How can a small protein grip a surface that mixes positive charges, aromatic rings and glycines? The site considered here, on a DUF1801 domain-containing protein from Caulobacteraceae, is made largely of strands and loops, and it offers all three. A 90-residue minibinder has to match this patchwork in both shape and chemistry.

Target sequence: MTDFAALRDALILRLRRAAPGMRTVGEGEGGVSLTSDWRSPLKPDAPMWFGGVRVGKAYVSYHLMPVYTHPALAAKISPALRRRMQGKSCFNFKAHDEALFDELEALTREGAALYGQPYPGG

Starting binder sequence: QELPADITIAELLEIMKLLIENPDYKGYDLDEVFDRIYYLLIIEGGAHAYFFGGKAPEDPELKELMELADALEEVDAELREAEGYFDDDD

Structure prediction before any mutation:
């Protein structure tokens, strides 16, 4: 069995220190889930989810909702990190990669700063 | 095929079962399927805790969704490994 616990912990560290103002709404051996105080005009009924880390069966996933909600942030994703994307907001890993994790942390920090700004379309 | 914007969890479960049983089926995009799973669990369903490290949900439909998502993830990982997704480039 591949030991994903260290990989999980490395990604959680990057997520939490890049976005210290987000609230934990789920946490355990399977990962962590963070939400924000931001309420999008499109979905004002609940705080906008920020991101998380999930330990899956085959890989560990890093979810970053700001790259979905802010196309200008998504445009900054390098070709190397884009190869690890699944869909529009999820990045999957089986092994530590310092350069990709540095990039994820930078994207996360920028995403956190963008959350709570006026919605780009309005 | 694009997924309906208003797809229900029950309808999504059927698509996931098809893809698990037929990994070579080209009618649905796995990236779109996974995006919809995340959307339904996180944004519409409020199941954040369960999906990202919480206990398994008691709702049978959400429990099945999480179980099939794990199974589909294994299919997805095999396909991506075959394409070099996880390889280190020099």
């Amino acid at each position: 069995m591949t030991d994903f616990a260290a990989l999980r912990d490395a990604l959680i560290l990057r997520l939490r220190r890049a976005a210290p103002g987000m609230r934990t709404v789920g946490e355990g051996e399977g990962g962590v889930s963070l939400t924000s105080d931001w309420r999008s005009p499109l979905k004002p009924d609940a705080p906008m989810w920020f991101g998380g880390v999930r330990v899956g069966k085959a890989y560990v996933s890093y979810h970053l909702m700001p790259v979905y909600t802010h196309p200008a942030l998504a445009a900054k994703i390098s070709p190397a990190l884009r190869r690890r994307m699944q869909g529009k907001s999820c990045f999957n890993f089986k092994a530590h990669d310092e350069a990709l994790f540095d990039e994820l942390e930078a994207l996360t920090r920028e995403g956190a700063a963008l959350y709570g700004q006026p919605y780009p379309g309005g | 095929q694009e997924l309906p914007a208003d797809i229900t969890i029950a309808e999504l479960l059927e698509i996931m079962k098809l893809l698990i049983e037929n990994p070579d089926y080209k009618g649905y995009d796995l990236d779109e399927v996974f995006d919809r799973i995340y959307y339904l669990l996180i944004i519409e369903g409020g199941a954040h805790a369960y999906f990202f490290g919480g206990k398994a949900p008691e709702d049978p439909e959400l429990k099945e969704l999480m179980e099939l998502a794990d199974a589909l993830e294994e299919v997805d990982a095999e396909l991506r490994e075959a394409e070099g997704y996880f390889d280190d480039d020099d």

All structures and effects described here are predictions from a structural model, unverified by experiment. Every replacement is in the binder, and each variant is built on and compared with the current lead, initially the starting design.

## Variant 1: position 80

Is Arg80Phe better, worse or the same for binding the target?

Prediction: Worse. Arg80, in binder helix 4, rests against target Gln86, whereas phenylalanine only grazes Met85, Gln86 and Asn92. A rigid ring seems a poor substitute for a flexible, charged chain beside these mostly polar neighbours.

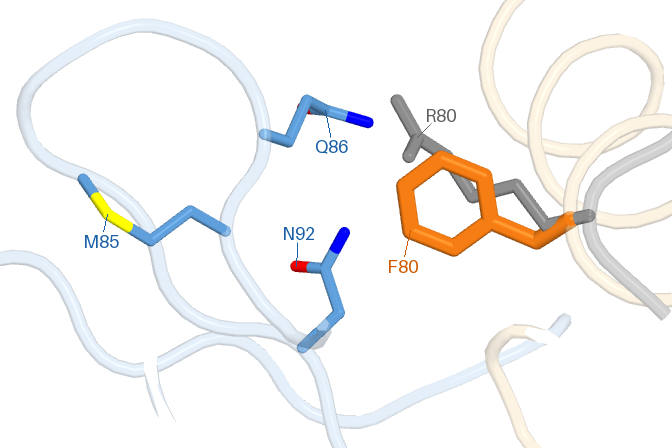
Arg80Phe near target Met85, Gln86 and Asn92, with the old side chain gray, the new one orange and target residues blue. The close-ups each come from a single predicted structure, whose polar contacts are dashed; the text follows the consensus of the predictions, so the two can differ.

## Variant 2: position 44

True or false: Glu44Thr would boost affinity.

Prediction: False; affinity goes down. Glu44, in a binder loop, forms a salt bridge with target Lys43. Threonine is shorter and uncharged and finds no lasting partner, which probably explains the loss.

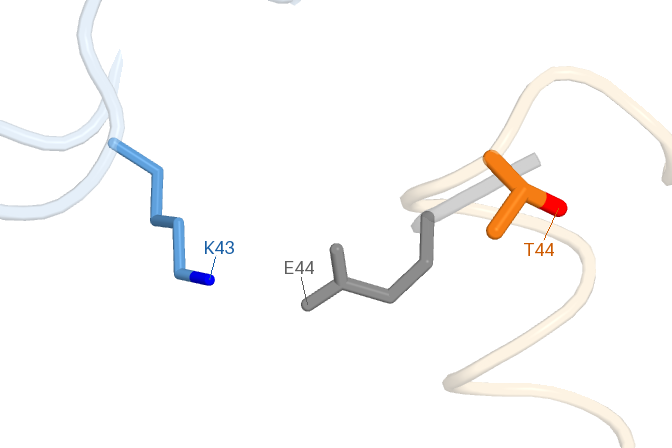
Glu44Thr with target Lys43.

## Variant 3: position 53

Is Gly53Ala affinity-enhancing, affinity-reducing or neutral?

Prediction: Strongly affinity-enhancing. Gly53, in binder helix 3, only skims target Glu27, Gly28 and Gly30. With alanine, a backbone-to-backbone hydrogen bond forms to Gly30. Alanine favors helices more than glycine does, so it may steady the backbone for this bond while adding little bulk. This variant becomes the current lead.

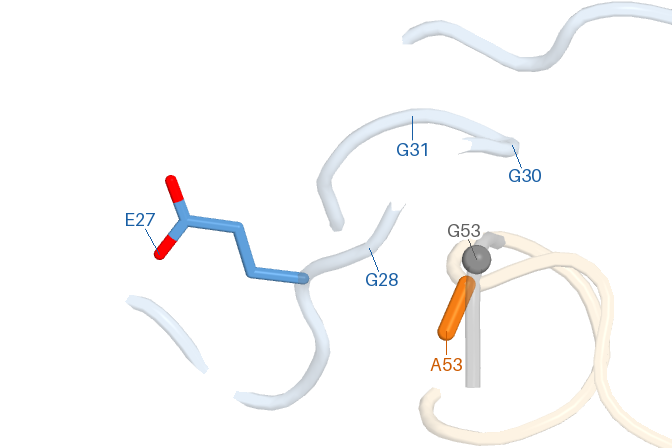
Gly53Ala with target Glu27, Gly28, Gly30 and Gly31.

## Variant 4: positions 35 and 43

Does Asp35Tyr with Ile43Tyr bind better, worse or the same?

Prediction: Worse. Both sit in binder helix 2. Asp35 lies against target Gly87 and Lys88 and hydrogen-bonds to the Lys88 backbone. Tyr35 bonds to target Tyr68 instead and leaves Gly87, while position 43 stays marginal. Losing the backbone bond may matter, but neither replacement is tested alone.

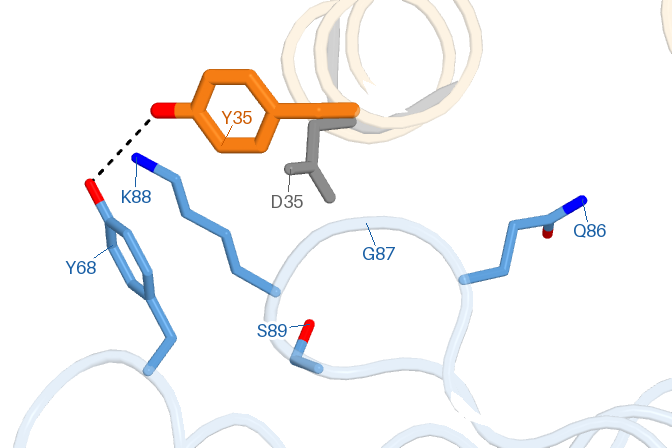
Asp35Tyr with target Tyr68, Gln86, Gly87, Lys88 and Ser89.

## Variant 5: positions 34 and 86

True or false: Phe34Tyr with Phe86Tyr would raise affinity.

Prediction: False; affinity stays about level. In binder helix 2, either ring at position 34 meets target Gln86. Phe86, in the binder's tail, nestles against target Tyr59, Asn92, Phe93 and Lys94, but Tyr86 keeps no stable contact. The contacts do not explain why this costs so little.

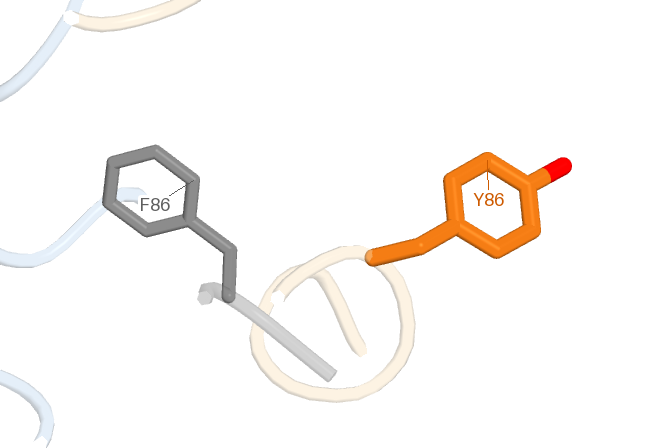
Phe86Tyr, with the old binder laid onto the new pose and no target residue close enough to draw.

## Variant 6: positions 34 and 51

Classify Phe34Met with Phe51Leu as affinity-enhancing, affinity-reducing or neutral.

Prediction: Strongly affinity-reducing. Met34 still meets target Gln86. Leu51, in binder helix 3, still touches target Arg54 but lacks the backbone hydrogen bond that Phe51 makes to it. Flat rings suit arginine and glutamine side chains, so losing either ring, or both, could be responsible.

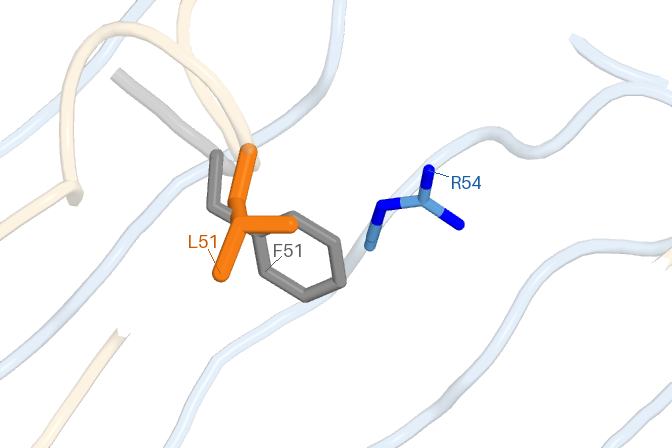
Phe51Leu with target Arg54.

## Variant 7: position 80

Is Arg80Gly better, worse or the same as the current lead?

Prediction: Worse. In the current lead, Arg80 only brushes target Met85 and Gln86, and glycine gives up even that. Binder Glu73 also loses its hold on target Ala58. Glycine may loosen helix 4, on top of removing a long, charged side chain.

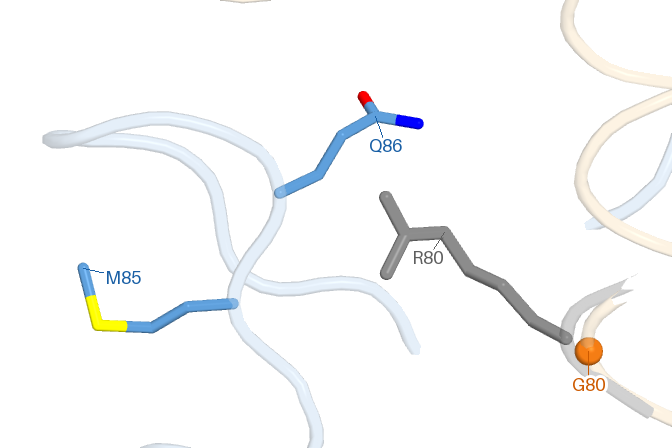
Arg80Gly with target Met85 and Gln86.

## Variant 8: position 43

True or false: Ile43Phe would strengthen binding.

Prediction: False; affinity is about unchanged. Binder Ile43 makes glancing contact with target Trp49 and Met65, while phenylalanine settles against target Lys43, Met48 and Met65. Small losses elsewhere may offset this added hydrophobic contact.

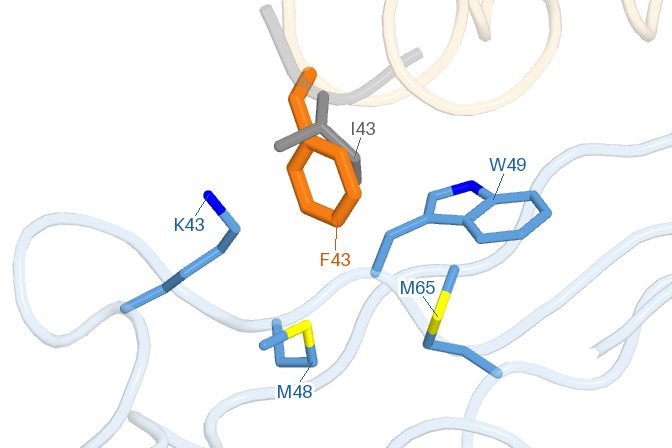
Ile43Phe with target Lys43, Met48, Trp49 and Met65.

## Variant 9: positions 53 and 80

Is Ala53Val with Arg80Ala affinity-enhancing, affinity-reducing or neutral?

Prediction: Strongly affinity-reducing. Val53 presses against target Gly26, Glu27 and Gly28, but the backbone bond to Gly30 disappears. Ala80 no longer reaches the target. Branched valine may hold helix 3 away from Gly30, though shortening position 80 could also contribute.

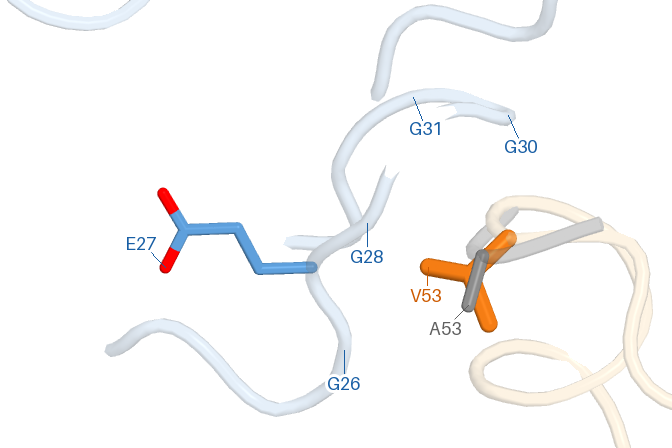
Ala53Val with target Gly26, Glu27, Gly28, Gly30 and Gly31.

## Variant 10: positions 49 and 51

Does Ala49Glu with Phe51Tyr bind better, worse or the same?

Prediction: About the same. In binder helix 3, Glu49 skims target Val25 and Gly26 just as alanine does. Tyr51 preserves both the side-chain contact and the backbone bond with target Arg54. Unchanged contacts fit the level result, although opposing effects could cancel.

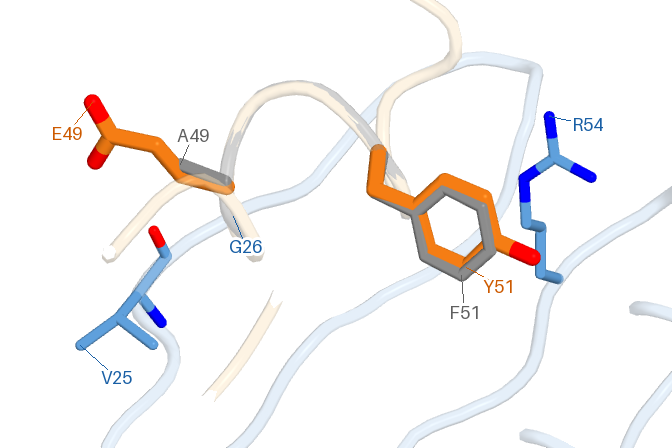
Phe51Tyr and Ala49Glu with target Val25, Gly26 and Arg54.

## Variant 11: position 76

True or false: Asp76His would boost affinity.

Prediction: False; affinity stays about level. Asp76, in binder helix 4, hydrogen-bonds to target Tyr59 and Gln86, and histidine keeps neither bond. New hydrogen bonds from binder Arg80 to Gln86, and from the binder Phe86 backbone to target Arg84, may compensate.

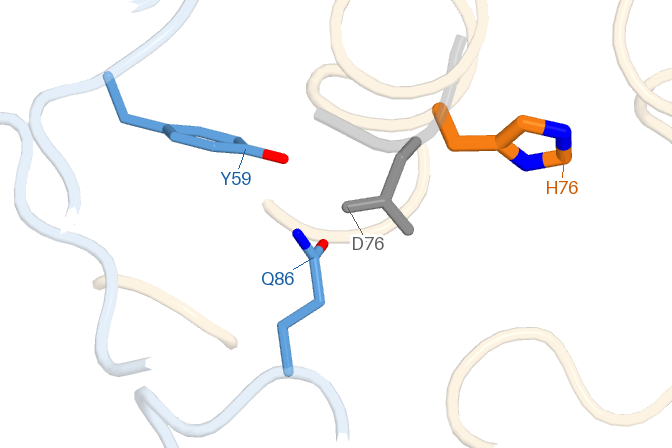
Asp76His with target Tyr59 and Gln86.

## Variant 12: positions 77 and 89

Classify Ala77Leu with Asp89Asn as affinity-enhancing, affinity-reducing or neutral.

Prediction: Affinity-reducing. Ala77, in binder helix 4, sits against target Tyr59. Leucine also reaches Ala58 and Lys94, but binder Glu73 loses close contact with target Gly56, Lys57 and Ala58, suggesting that the bulk displaces the helix. Asn89 stays loosely near target Arg83, and its lost negative charge may also count.

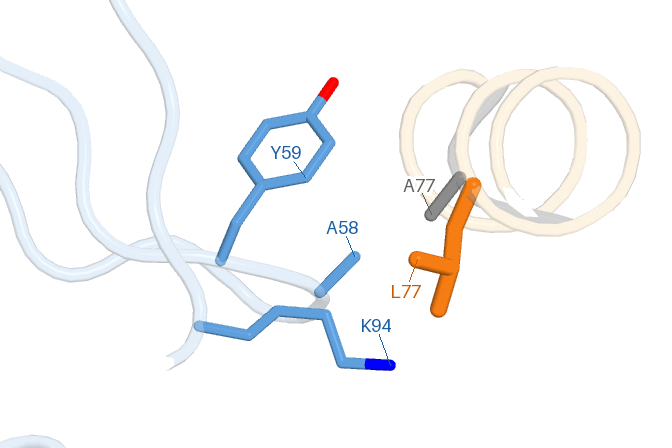
Ala77Leu with target Ala58, Tyr59 and Lys94.

## Variant 13: positions 51 and 80

Is Phe51Tyr with Arg80Lys better, worse or the same for binding?

Prediction: Better. Tyr51 keeps phenylalanine's interactions with target Arg54 and adds a hydrogen bond to it. Lys80 remains long and positive, lightly touching target Gln86, and binder His48 gains a hydrogen bond to target Trp49. The new Arg54 bond is a plausible contributor, but Phe51Tyr brings no gain alongside Ala49Glu, so the credit belongs to the pair. Both replacements join Ala53 in the current lead.

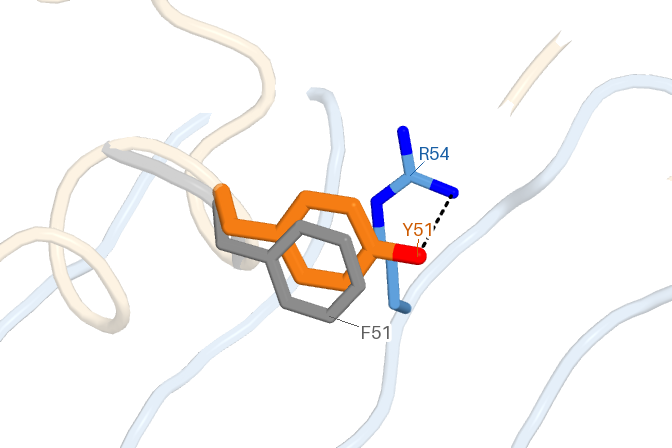
Phe51Tyr with target Arg54.

## Variant 14: positions 43 and 86

True or false: Ile43Phe with Phe86Trp would raise affinity.

Prediction: False; affinity falls. Phe43 gains contact with target Met65. Trp86 keeps the partners of Phe86 and also leans on target Arg84, but binder Ala77 parts from target Tyr59. Since Ile43Phe alone is neutral in the previous lead, crowding by tryptophan is the likelier cause.

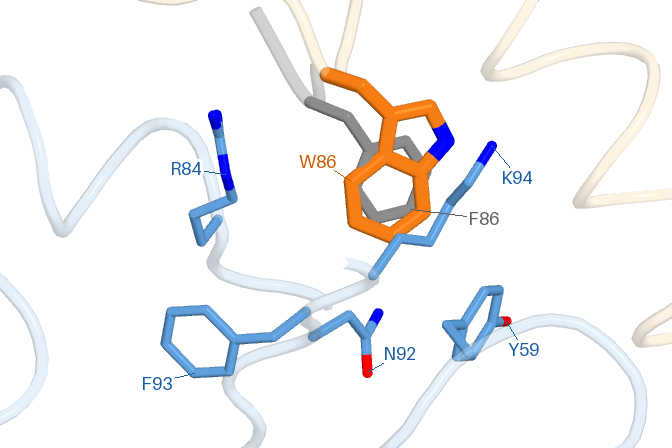
Phe86Trp with target Tyr59, Arg84, Asn92, Phe93 and Lys94.

## Variant 15: position 53

Is Ala53Leu affinity-enhancing, affinity-reducing or neutral?

Prediction: Affinity-reducing. Leucine touches target Glu27 as alanine does, but the backbone bond to Gly30 is lost, along with hydrogen bonds from binder His48 to target Ser33 and Trp49. As with valine, a larger side chain seems to prevent close approach.

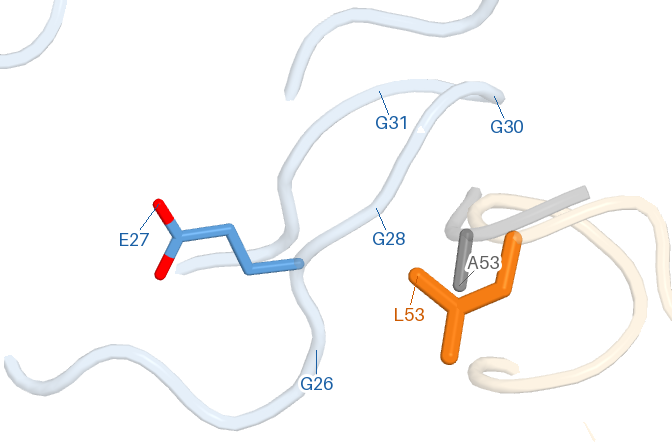
Ala53Leu with target Gly26, Glu27, Gly28, Gly30 and Gly31.

## Variant 16: position 38

Does Tyr38Arg bind better, worse or the same?

Prediction: Worse. Tyr38, in binder helix 2, lies against target His63, Gln86 and Cys90 and hydrogen-bonds to Gln86. Arginine keeps most of this and adds a bond to the Gln86 backbone, but fits less snugly against that residue. A neutral ring may suit this spot better than a flexible cation.

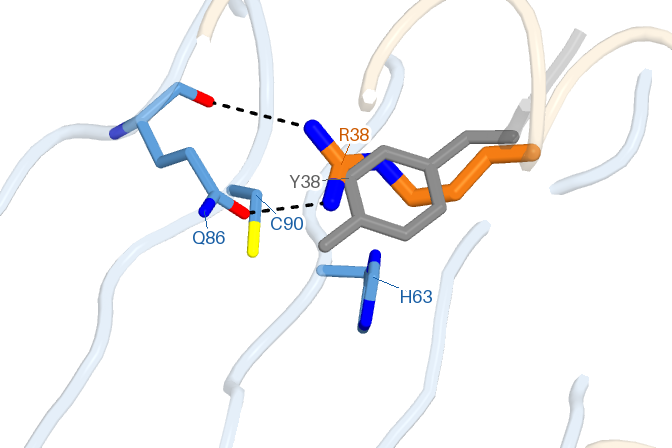
Tyr38Arg with target His63, Gln86 and Cys90.

## Variant 17: positions 81 and 82

True or false: Glu81Asp with Ala82Glu would strengthen binding.

Prediction: False; affinity stays about level. In binder helix 4, the shorter Asp81 preserves the salt bridge to target Lys94. Position 82 does not engage the target with either side chain.

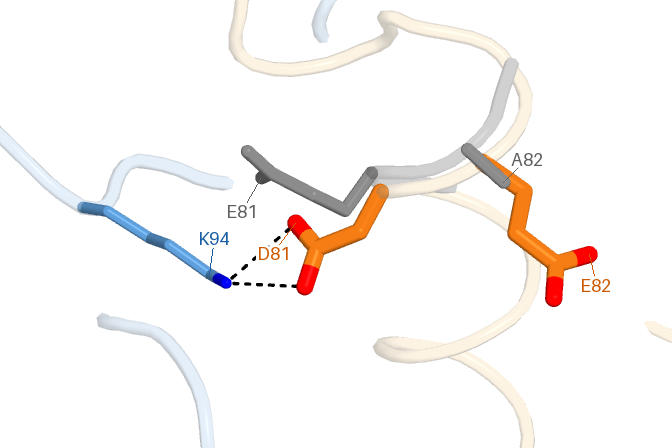
Glu81Asp and Ala82Glu with target Lys94.

## Variant 18: position 73

Classify Glu73Phe as affinity-enhancing, affinity-reducing or neutral.

Prediction: Strongly affinity-reducing. Glu73, in binder helix 4, forms a salt bridge with target Arg54 and hydrogen-bonds to the backbone of Lys57, Ala58 and Tyr59. Phenylalanine can do neither, and only grazes Tyr59 and Gln86. This target loop appears to cradle a carboxylate, for which a nonpolar ring cannot stand in.

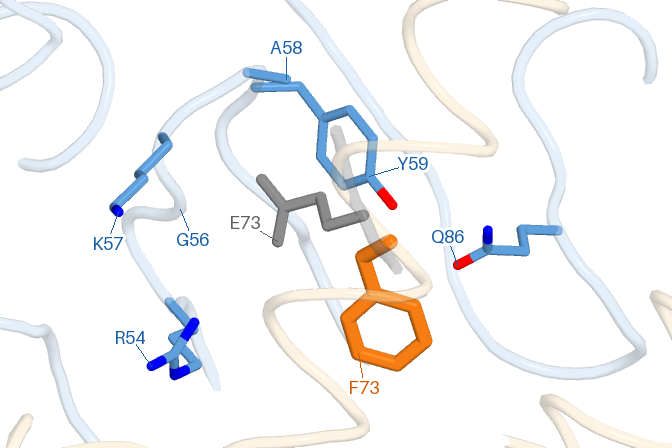
Glu73Phe with target Arg54, Gly56, Lys57, Ala58, Tyr59 and Gln86.

## Variant 19: position 49

Is Ala49Ser better, worse or the same as the current lead?

Prediction: Worse. Both side chains lightly touch target Val25, Gly26 and Ser33, so the contacts offer no explanation. Serine's weaker preference for helices is one possibility.

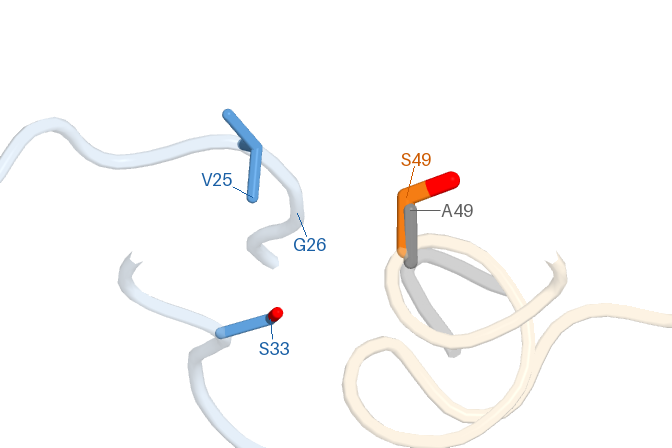
Ala49Ser with target Val25, Gly26 and Ser33.

## What the predictions favor

The best design is variant 13, carrying Gly53Ala, Phe51Tyr and Arg80Lys. It is predicted to bind far better than the starting design, with a confidently modelled interface.

Final binder sequence: QELPADITIAELLEIMKLLIENPDYKGYDLDEVFDRIYYLLIIEGGAHAYYFAGKAPEDPELKELMELADALEEVDAELKEAEGYFDDDD

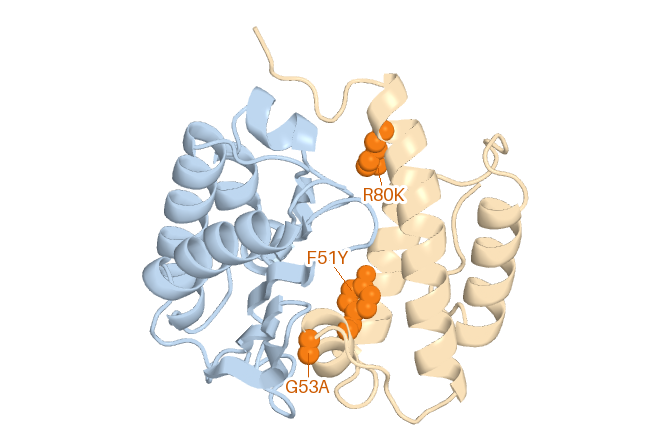
The final complex, with the target pale blue, the binder pale orange and side chains that differ from the start as orange spheres.

The predictions favor a binder that surrounds target Arg54 with acids and rings. Binder Glu73 pairs with it while bonding to the neighbouring loop backbone, Asp70 adds a salt bridge, and Tyr51 and Phe52 lie against it, although positions 70 and 52 are never varied. Alanine is favored at binder position 53, where it allows a backbone bond to target Gly30.

Around target Gln86, the models favor Tyr38 and a long, positive side chain at binder position 80. Paired replacements more tentatively support a ring at 34, aspartate at 35, and a small residue at 77 against target Tyr59. Glutamate is preferred to threonine at binder position 44, and either acid at 81 can pair with target Lys94. Binder positions 43, 76 and 82 tolerate some change.

The predictions argue against a nonpolar ring at binder position 73, glycine or bulk at 53, phenylalanine or glycine at 80, arginine at 38, serine at 49 and probably tryptophan at 86. On this target, added bulk appears to be a poor trade whenever it costs a close backbone hydrogen bond.